A histidine stood at one edge of a largely helical patch on the target, an HD domain-containing protein from Bacillota. Beside its polar ring lay valine, isoleucine, leucine and alanine side chains, bordered by charged and amide groups. The binder modelled against this patch was a nanobody (VHH) of 123 residues.

Target sequence: MRNTNIIYELPFIQAHLEELDSLEATRIYCRHNLEHFLSVARICYTLCLEQKVNIPKDLIYTTALLHDLGRVEEIKHGTSHDHASVDLAIQALTYTDYTAEEQASILKAIGNHRGRDVATTDDTFVQLFKQADNLSRDCYNCRVRDLCKWSDERKNLHIKY

Starting nanobody: DVQLVESGGGLVQPGGSLRLSCAASGRIDSSYGMGWFRQAPGKEREFIGAIFWKYNKTYYALSEYGRFTISRDNSKNTLYLQMNSLRPEDTAVYYCAADRSPASFFSGDLAYWGQGTLVTVSS

Folding the sequences together gives this model.
Amino acid sequence: MRNTNIIYELPFIQAHLEELDSLEATRIYCRHNLEHFLSVARICYTLCLEQKVNIPKDLIYTTALLHDLGRVEEIKHGTSHDHASVDLAIQALTYTDYTAEEQASILKAIGNHRGRDVATTDDTFVQLFKQADNLSRDCYNCRVRDLCKWSDERKNLHIKY
Amino acid sequence: DVQLVESGGGLVQPGGSLRLSCAASGRIDSSYGMGWFRQAPGKEREFIGAIFWKYNKTYYALSEYGRFTISRDNSKNTLYLQMNSLRPEDTAVYYCAADRSPASFFSGDLAYWGQGTLVTVSS
């Protein structure tokens, strides 16, 4: 996971991870931290293996690491976290050896990971990444499940991954 | 206000080349990205690629688009799409688009669109 580790070690990525942990310290709903990002990555890679979809492991983990870091800007300035995450990812990806096409694939997944409607895209990676992001939420163990805006149909009421 | 006008579409034989232009006018500056999309009959609009001046970066949707090159002249007001080795499946309406947010290009929900220019690849 060469490129994922390059990005993880970038000072501004470390600063975003640390600041996000601080800003969410009192959050009662699902928190966005490195453990969450790695959970999304592992589930997405598992889905790819189960469905025999050949997407590089490094690319999946890079996408997961970057996909929600823009929540720092959202909490502080009201910027959409999708937009802020894409902007941050563009800068981070300059340090990697990903091709222009691989970088576009990562940015597409980051820019489309929010929302409840998976059926609006035919991009397989975007679909699997959105599924993994949803599946990473442990609704079956959530103390504030009844206060959550997700419908029961959307919630993960059973362990699936 | 930003206005985008595509030109250069037409009929071309398989294996041929075509260069599309997008003239941008109005309140457009280096904070905008510009890019190309296409829509074949009965299909959804498809991202081809985009250029972001702020980052000096160009992105392409698929490796098969190695036949396509996006460029911009020094004036910053005209975007080009060079298409080589054209195939019948490249037949589509080609759209230019602009937005301040790079994320908009990847979601497909952009602030400004051109009217489109038809490219037909047929013998």

All structures and outcomes described here were computed, and none was measured. Residues are numbered sequentially along each chain, without an antibody numbering scheme.

In the starting model, the nanobody's CDR3 loop offered a hydrogen bond from Ser101 to the target's His83. Its Pro102 lay against target Ile90, and its Ala103 against His83 and Val86. Phe106, in the same loop, covered target Ala104, Leu107 and Lys108 while its backbone formed a hydrogen bond with Asn112. From CDR2, Tyr55 met target Ile90 and Gln91, and Tyr59 met Gln103, Ala104 and Leu107. A script chose the mutations, all in the nanobody, and each design was built on and compared with the best so far, called the reference.

The CDR3 mutation S107D was predicted to be very harmful. Ser107 had only grazed target Gly111 and Asn112, yet with aspartate there the nanobody could not be placed with confidence. A carboxylate is costly to strip of water, so the new charge may have mattered more than the loss of the serine.

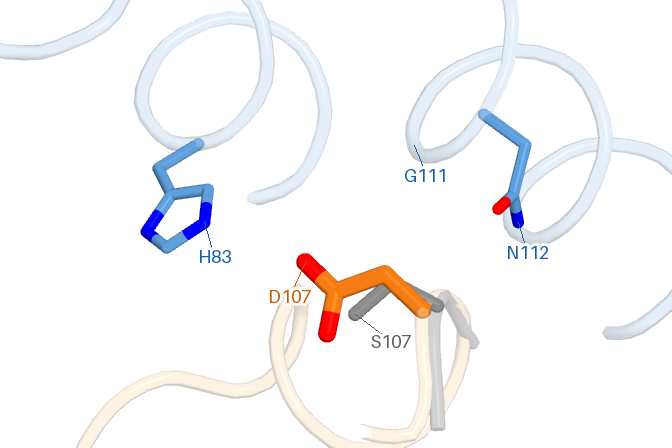
S107D is shown near target His83, Gly111 and Asn112, with the old side chain gray, the new one orange and target residues blue. Throughout, dashed lines are the polar contacts of just the one model drawn; only those that persist from model to model count as bonds in the text.

With K57I/A111D, predicted affinity fell steeply. Lys57 in CDR2 had brushed target Gln103, and Ala111 in CDR3 had no lasting contact. The pair removed a positive charge and added a negative one, and no reliable complex resulted. Such sparse contacts did not explain the loss or identify the mutation responsible.

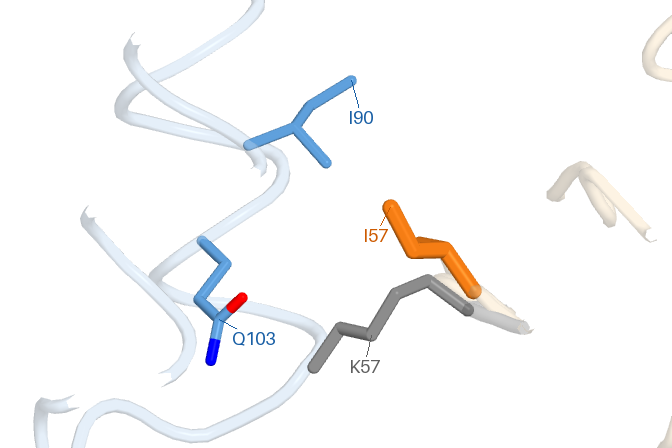
K57I is overlaid on the earlier design's pose, beside target Ile90 and Gln103.

S101R, in CDR3, was computed to make little difference, and the starting design remained the reference. The serine's hydrogen bond to target His83 gave way to arginine packing against the same residue, while the binder's Tyr55 lost its contact with target Gln91. The gain and the losses may have roughly cancelled.

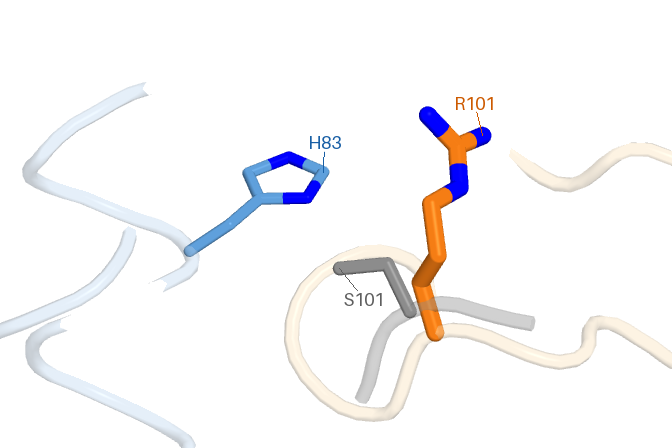
S101R is shown next to target His83.

The calculation strongly disfavored P102F. Pro102 had rested on target Ile90, and the phenylalanine design found no convincing binding mode. Proline provides a compact nonpolar surface and restricts the backbone, so a large aromatic replacement could have both crowded the target helix and loosened CDR3.

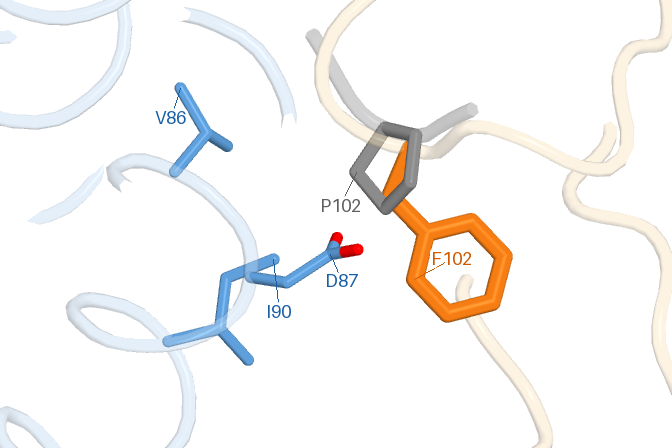
P102F is shown with target Val86, Asp87 and Ile90.

F52L, in CDR2, was predicted to be helpful, and this design became the reference. Phe52 had made no consistent contact, whereas leucine just reached target Ile90. The binder's Tyr55 meanwhile lost its packing against target Gln91. So light a new contact hardly accounted for the gain, though a smaller, more pliable hydrophobic side chain may have let neighboring residues settle better.

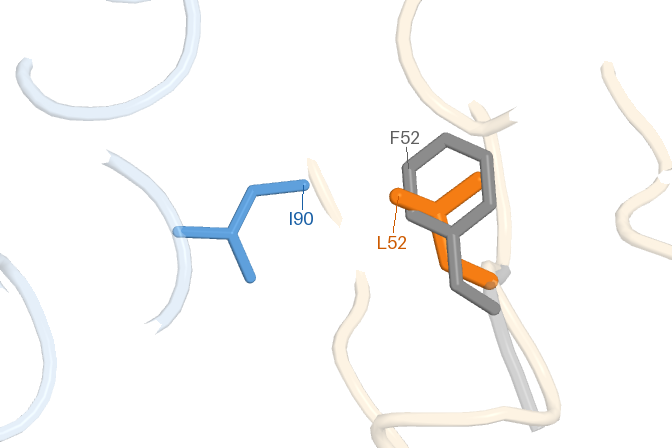
F52L is shown beside target Ile90.

T58M/Y59I was computed to be highly unfavorable. In CDR2, Thr58 had only skimmed target Ala100, but Tyr59 had spread across Gln103, Ala104 and Leu107. No dependable complex remained. Isoleucine cannot reproduce the broad face of a tyrosine ring, which made it the likelier cause, although the methionine could also have contributed.

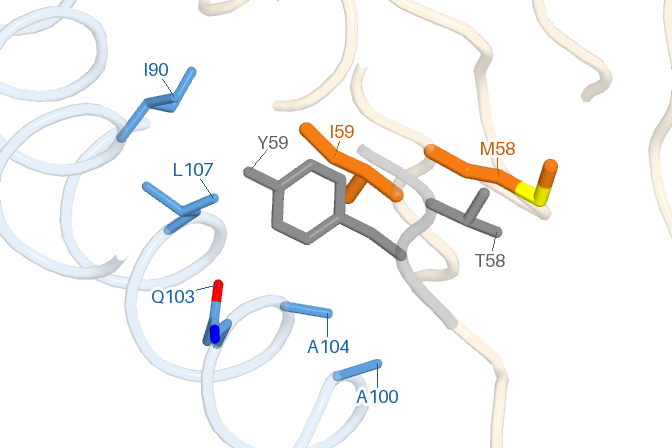
T58M/Y59I is shown with target Ile90, Ala100, Q103's position at Gln103, Ala104 and Leu107.

S107D, now on the Leu52 background, again lowered predicted affinity sharply. Here the serine had lightly touched target Gly111, Asn112, Arg116 and Val118, and the aspartate design could not be positioned reliably. The nearby arginine might have seemed a natural salt-bridge partner, but its presence was apparently not enough to accommodate an acid.

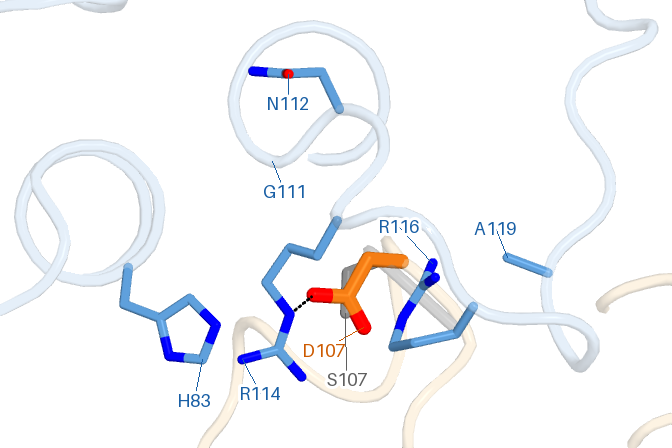
S107D is shown among target His83, Gly111, Asn112, Arg114, Arg116 and Ala119.

S107T was predicted to be harmless but no improvement, and it was not kept. In place of the serine's glancing contacts, threonine packed against target Asp82 and His83 and formed a hydrogen bond with the histidine. The binder's Phe106 also gained contact with target Val86. However, its framework Tyr60 parted from target Glu101 and its Pro102 from Ile90, suggesting that the interface had shifted without a net gain.

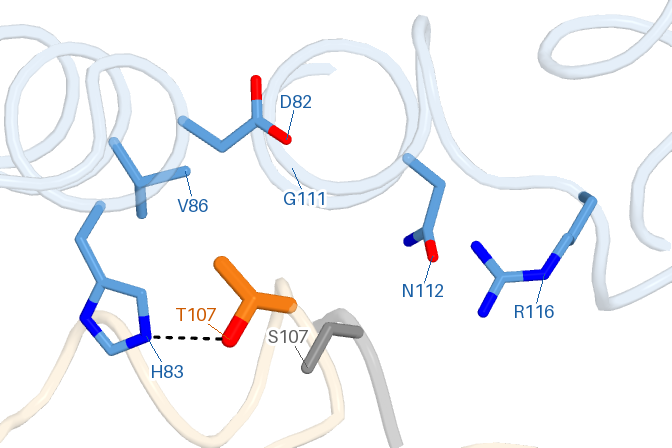
S107T is shown with target Asp82, His83, Val86, Gly111, Asn112 and Arg116.

P102V/S107G was heavily disfavored by the calculation. It removed the proline that lay on target Ile90 and the serine near Gly111 and Asn112, leaving no trustworthy pose. Both substitutions give a backbone more freedom, so CDR3 may have lost its shape, but their separate effects could not be distinguished.

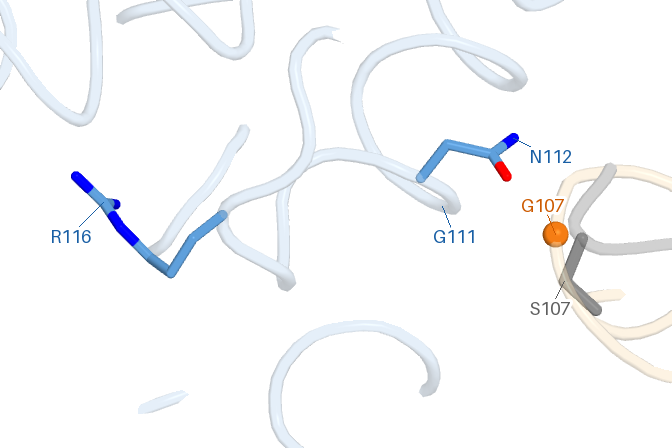
S107G is shown near target Gly111, Asn112 and Arg116.

A large fall in predicted affinity followed A103M/S107I. The methyl group of Ala103 had fitted against target His83 and Val86, while Ser107 sat at a mostly polar margin. With both enlarged, the placement of the nanobody became uncertain. Methionine may have overfilled a small space, or isoleucine may have suited the margin poorly.

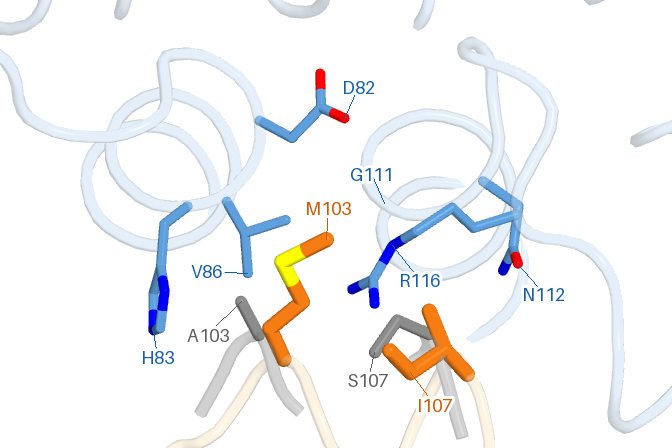
A103M/S107I is shown with target Asp82, His83, Val86, Gly111, Asn112 and Arg116.

Y55M, in CDR2, was computed to be unfavorable. Tyr55 had no persistent target contact in this reference, whereas methionine packed against target Ile90. The contacts therefore did not explain the result, and an added hydrophobic contact was no guarantee of a better design.

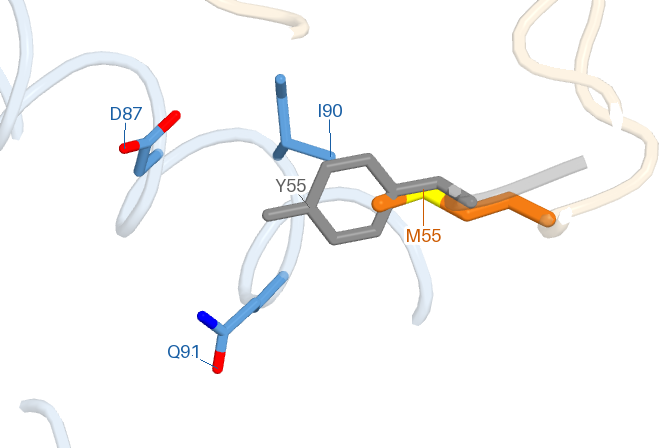
Y55M is shown beside target Asp87, Ile90 and Gln91.

At the same position, Y55A was predicted to be very harmful. Although the tyrosine had no stable contact to lose, trimming it to a methyl group left no credible complex. Tyrosine, methionine and alanine thus ranked in order of size, which suggested that bulk here supported the binding loops or helped shield the surface around target Ile90.

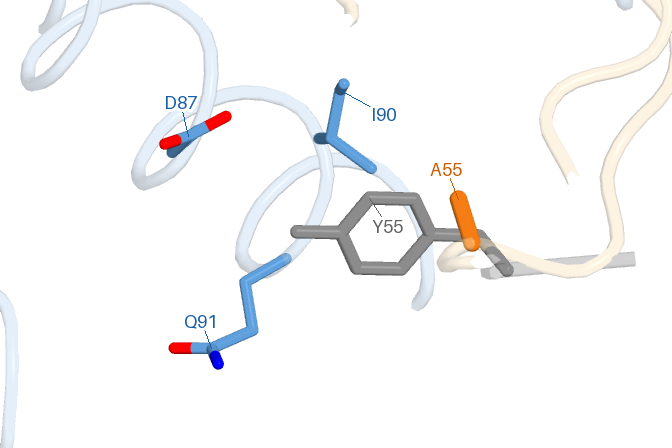
Y55A is shown beside target Asp87, Ile90 and Gln91.

Predicted affinity dropped far below that of the reference with T58W/Y59L. The threonine near target Ala100 became much larger, the ring covering Gln103, Ala104 and Leu107 was removed, and no binding mode emerged clearly. Both aliphatic replacements of Tyr59 had now fared badly, consistent with a need for the ring, but each had come with a bulkier residue at binder position 58.

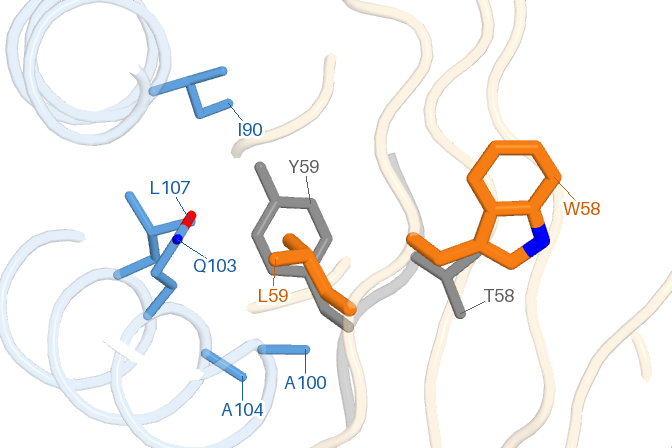
T58W/Y59L is shown with target Ile90, Ala100, Gln103, Ala104 and Leu107.

The CDR3 pair R100E/P102V was computed to be strongly unfavorable. Arg100 had no regular partner on the target, while Pro102 had its seat on Ile90, and the new design lacked a well-defined pose. Every replacement of that proline had accompanied a large loss, pointing to it as the common cause, though the charge reversal could have done damage of its own.

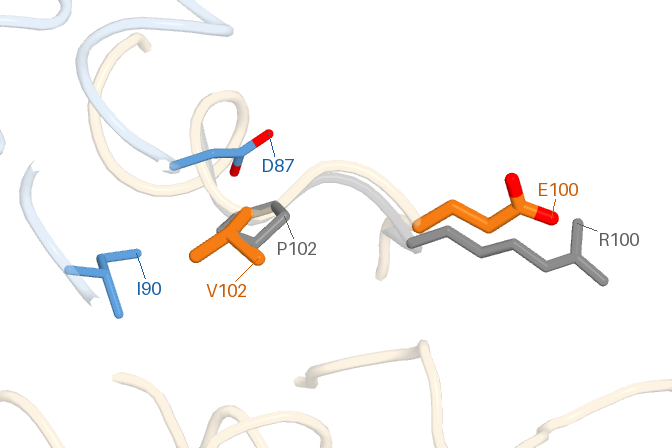
R100E/P102V is shown with target Asp87 and Ile90.

F106T/S107N was disfavored by a wide margin in the calculation. Phe106 had covered target Ala104, Leu107 and Lys108 and bonded through its backbone to Asn112, whereas Ser107 made only faint contacts. No secure placement survived. Threonine is too short to span the same surface, so loss of the ring was the more plausible explanation, although it was not tested alone.

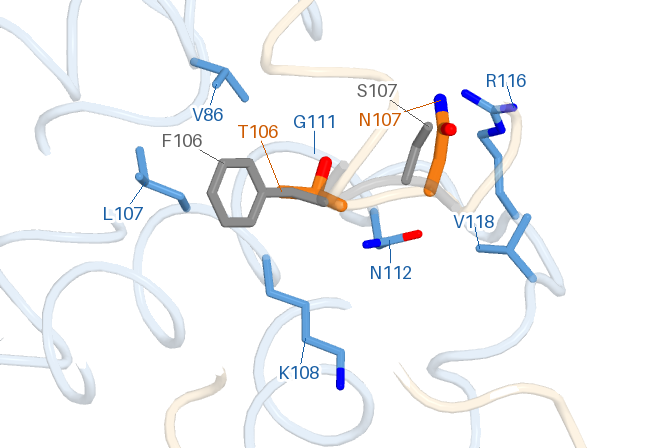
F106T/S107N is overlaid on the earlier design's pose, with target Val86, Leu107, Lys108, Gly111, Asn112, Arg116 and Val118.

S101R, repeated on the Leu52 background, raised predicted affinity and was carried into a new reference. Ser101 had by now only a marginal contact with target His83, and arginine packed against that residue, as its long chain and flat guanidinium group are well shaped to do. In the starting design the same mutation had cost a hydrogen bond. Here there was none to surrender, which may explain the different outcome.

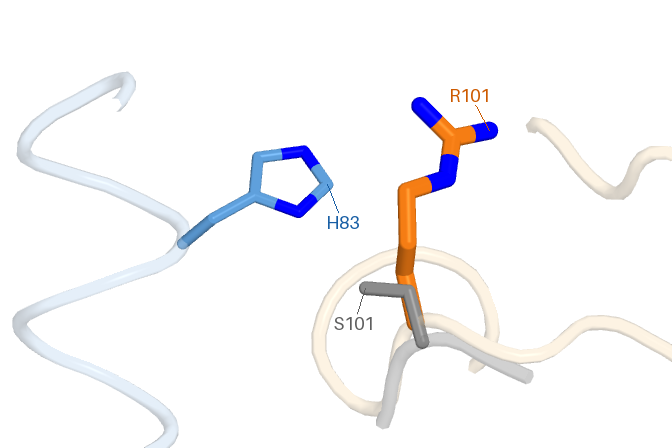
S101R is shown next to target His83.

S104T/S107N, both in CDR3, was computed to be favorable, and the design became the reference. Thr104 grazed target His83 just as serine had. Asn107 kept the light contacts with target Gly111 and Asn112 and added one with His83. A neutral amide may have suited this margin where the similarly sized aspartate had not, but the contacts changed too little to explain the gain, and neither mutation could be credited alone.

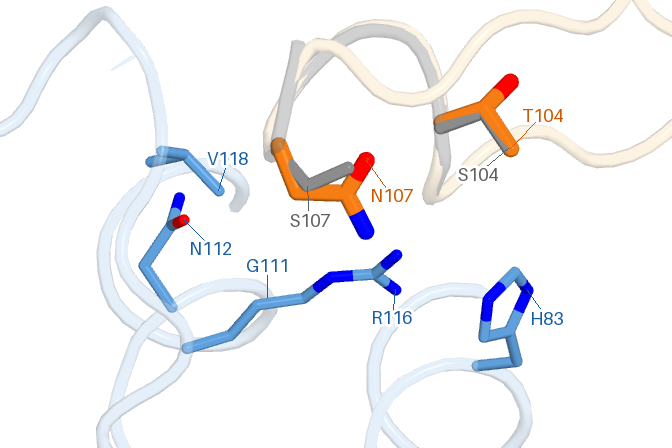
S104T/S107N is shown with target His83, Gly111, Asn112, Arg116 and Val118.

A103G was predicted to be severely harmful and was not adopted. It deleted the methyl group that lay against target His83 and Val86, and the complex could no longer be modelled with confidence. Glycine probably left a gap and made the loop more flexible. Together with the paired design that contained methionine here, this suggested a space sized for alanine.

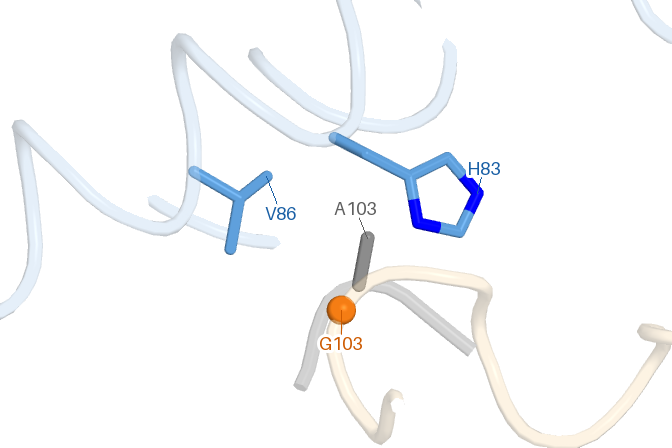
A103G is overlaid on the earlier design's pose, beside target His83 and Val86.

The best design overall carried F52L/S101R/S104T/S107N. The calculation favored it greatly over the start, and its interface was predicted with moderate confidence.

Final nanobody: DVQLVESGGGLVQPGGSLRLSCAASGRIDSSYGMGWFRQAPGKEREFIGAILWKYNKTYYALSEYGRFTISRDNSKNTLYLQMNSLRPEDTAVYYCAADRRPATFFNGDLAYWGQGTLVTVSS

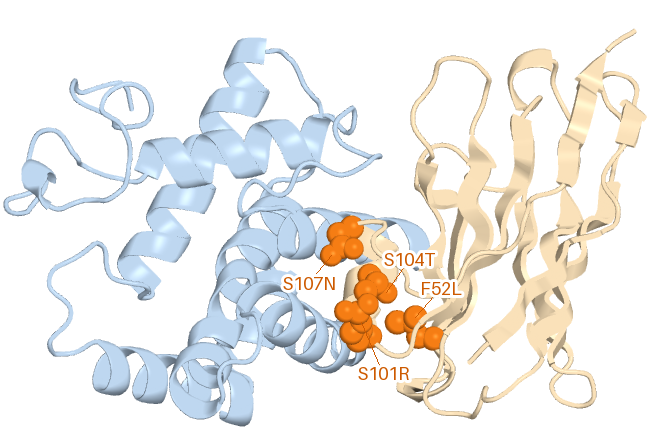
The whole final complex is shown with the target pale blue, the binder pale orange and the side chains that differ from the start as orange spheres.

The predictions favored a binder that laid aromatic rings over the target's helical face. Tyr59 covered target Gln103, Ala104 and Leu107, and Phe106 covered Ala104, Leu107 and Lys108 while its backbone bonded to Asn112. Tyr55 lay against target Ile90 in the final model. Compact CDR3 residues completed this core, with Pro102 on target Ile90 and Ala103 on His83 and Val86, while the framework's Tyr60, Leu62 and Tyr65 gathered around target Glu101.

Around that core, the calculation preferred leucine at binder position 52 and, in its presence, arginine at 101 to pack against target His83. Position 107 accepted modestly sized, uncharged polar side chains, with asparagine favored in combination with Thr104. The predictions argued against aspartate at 107, smaller side chains at 55, glycine at 103 and replacement of Pro102. On the weaker evidence of paired mutations, they also argued against enlarging Ala103 or giving up the aromatic rings at 59 and 106.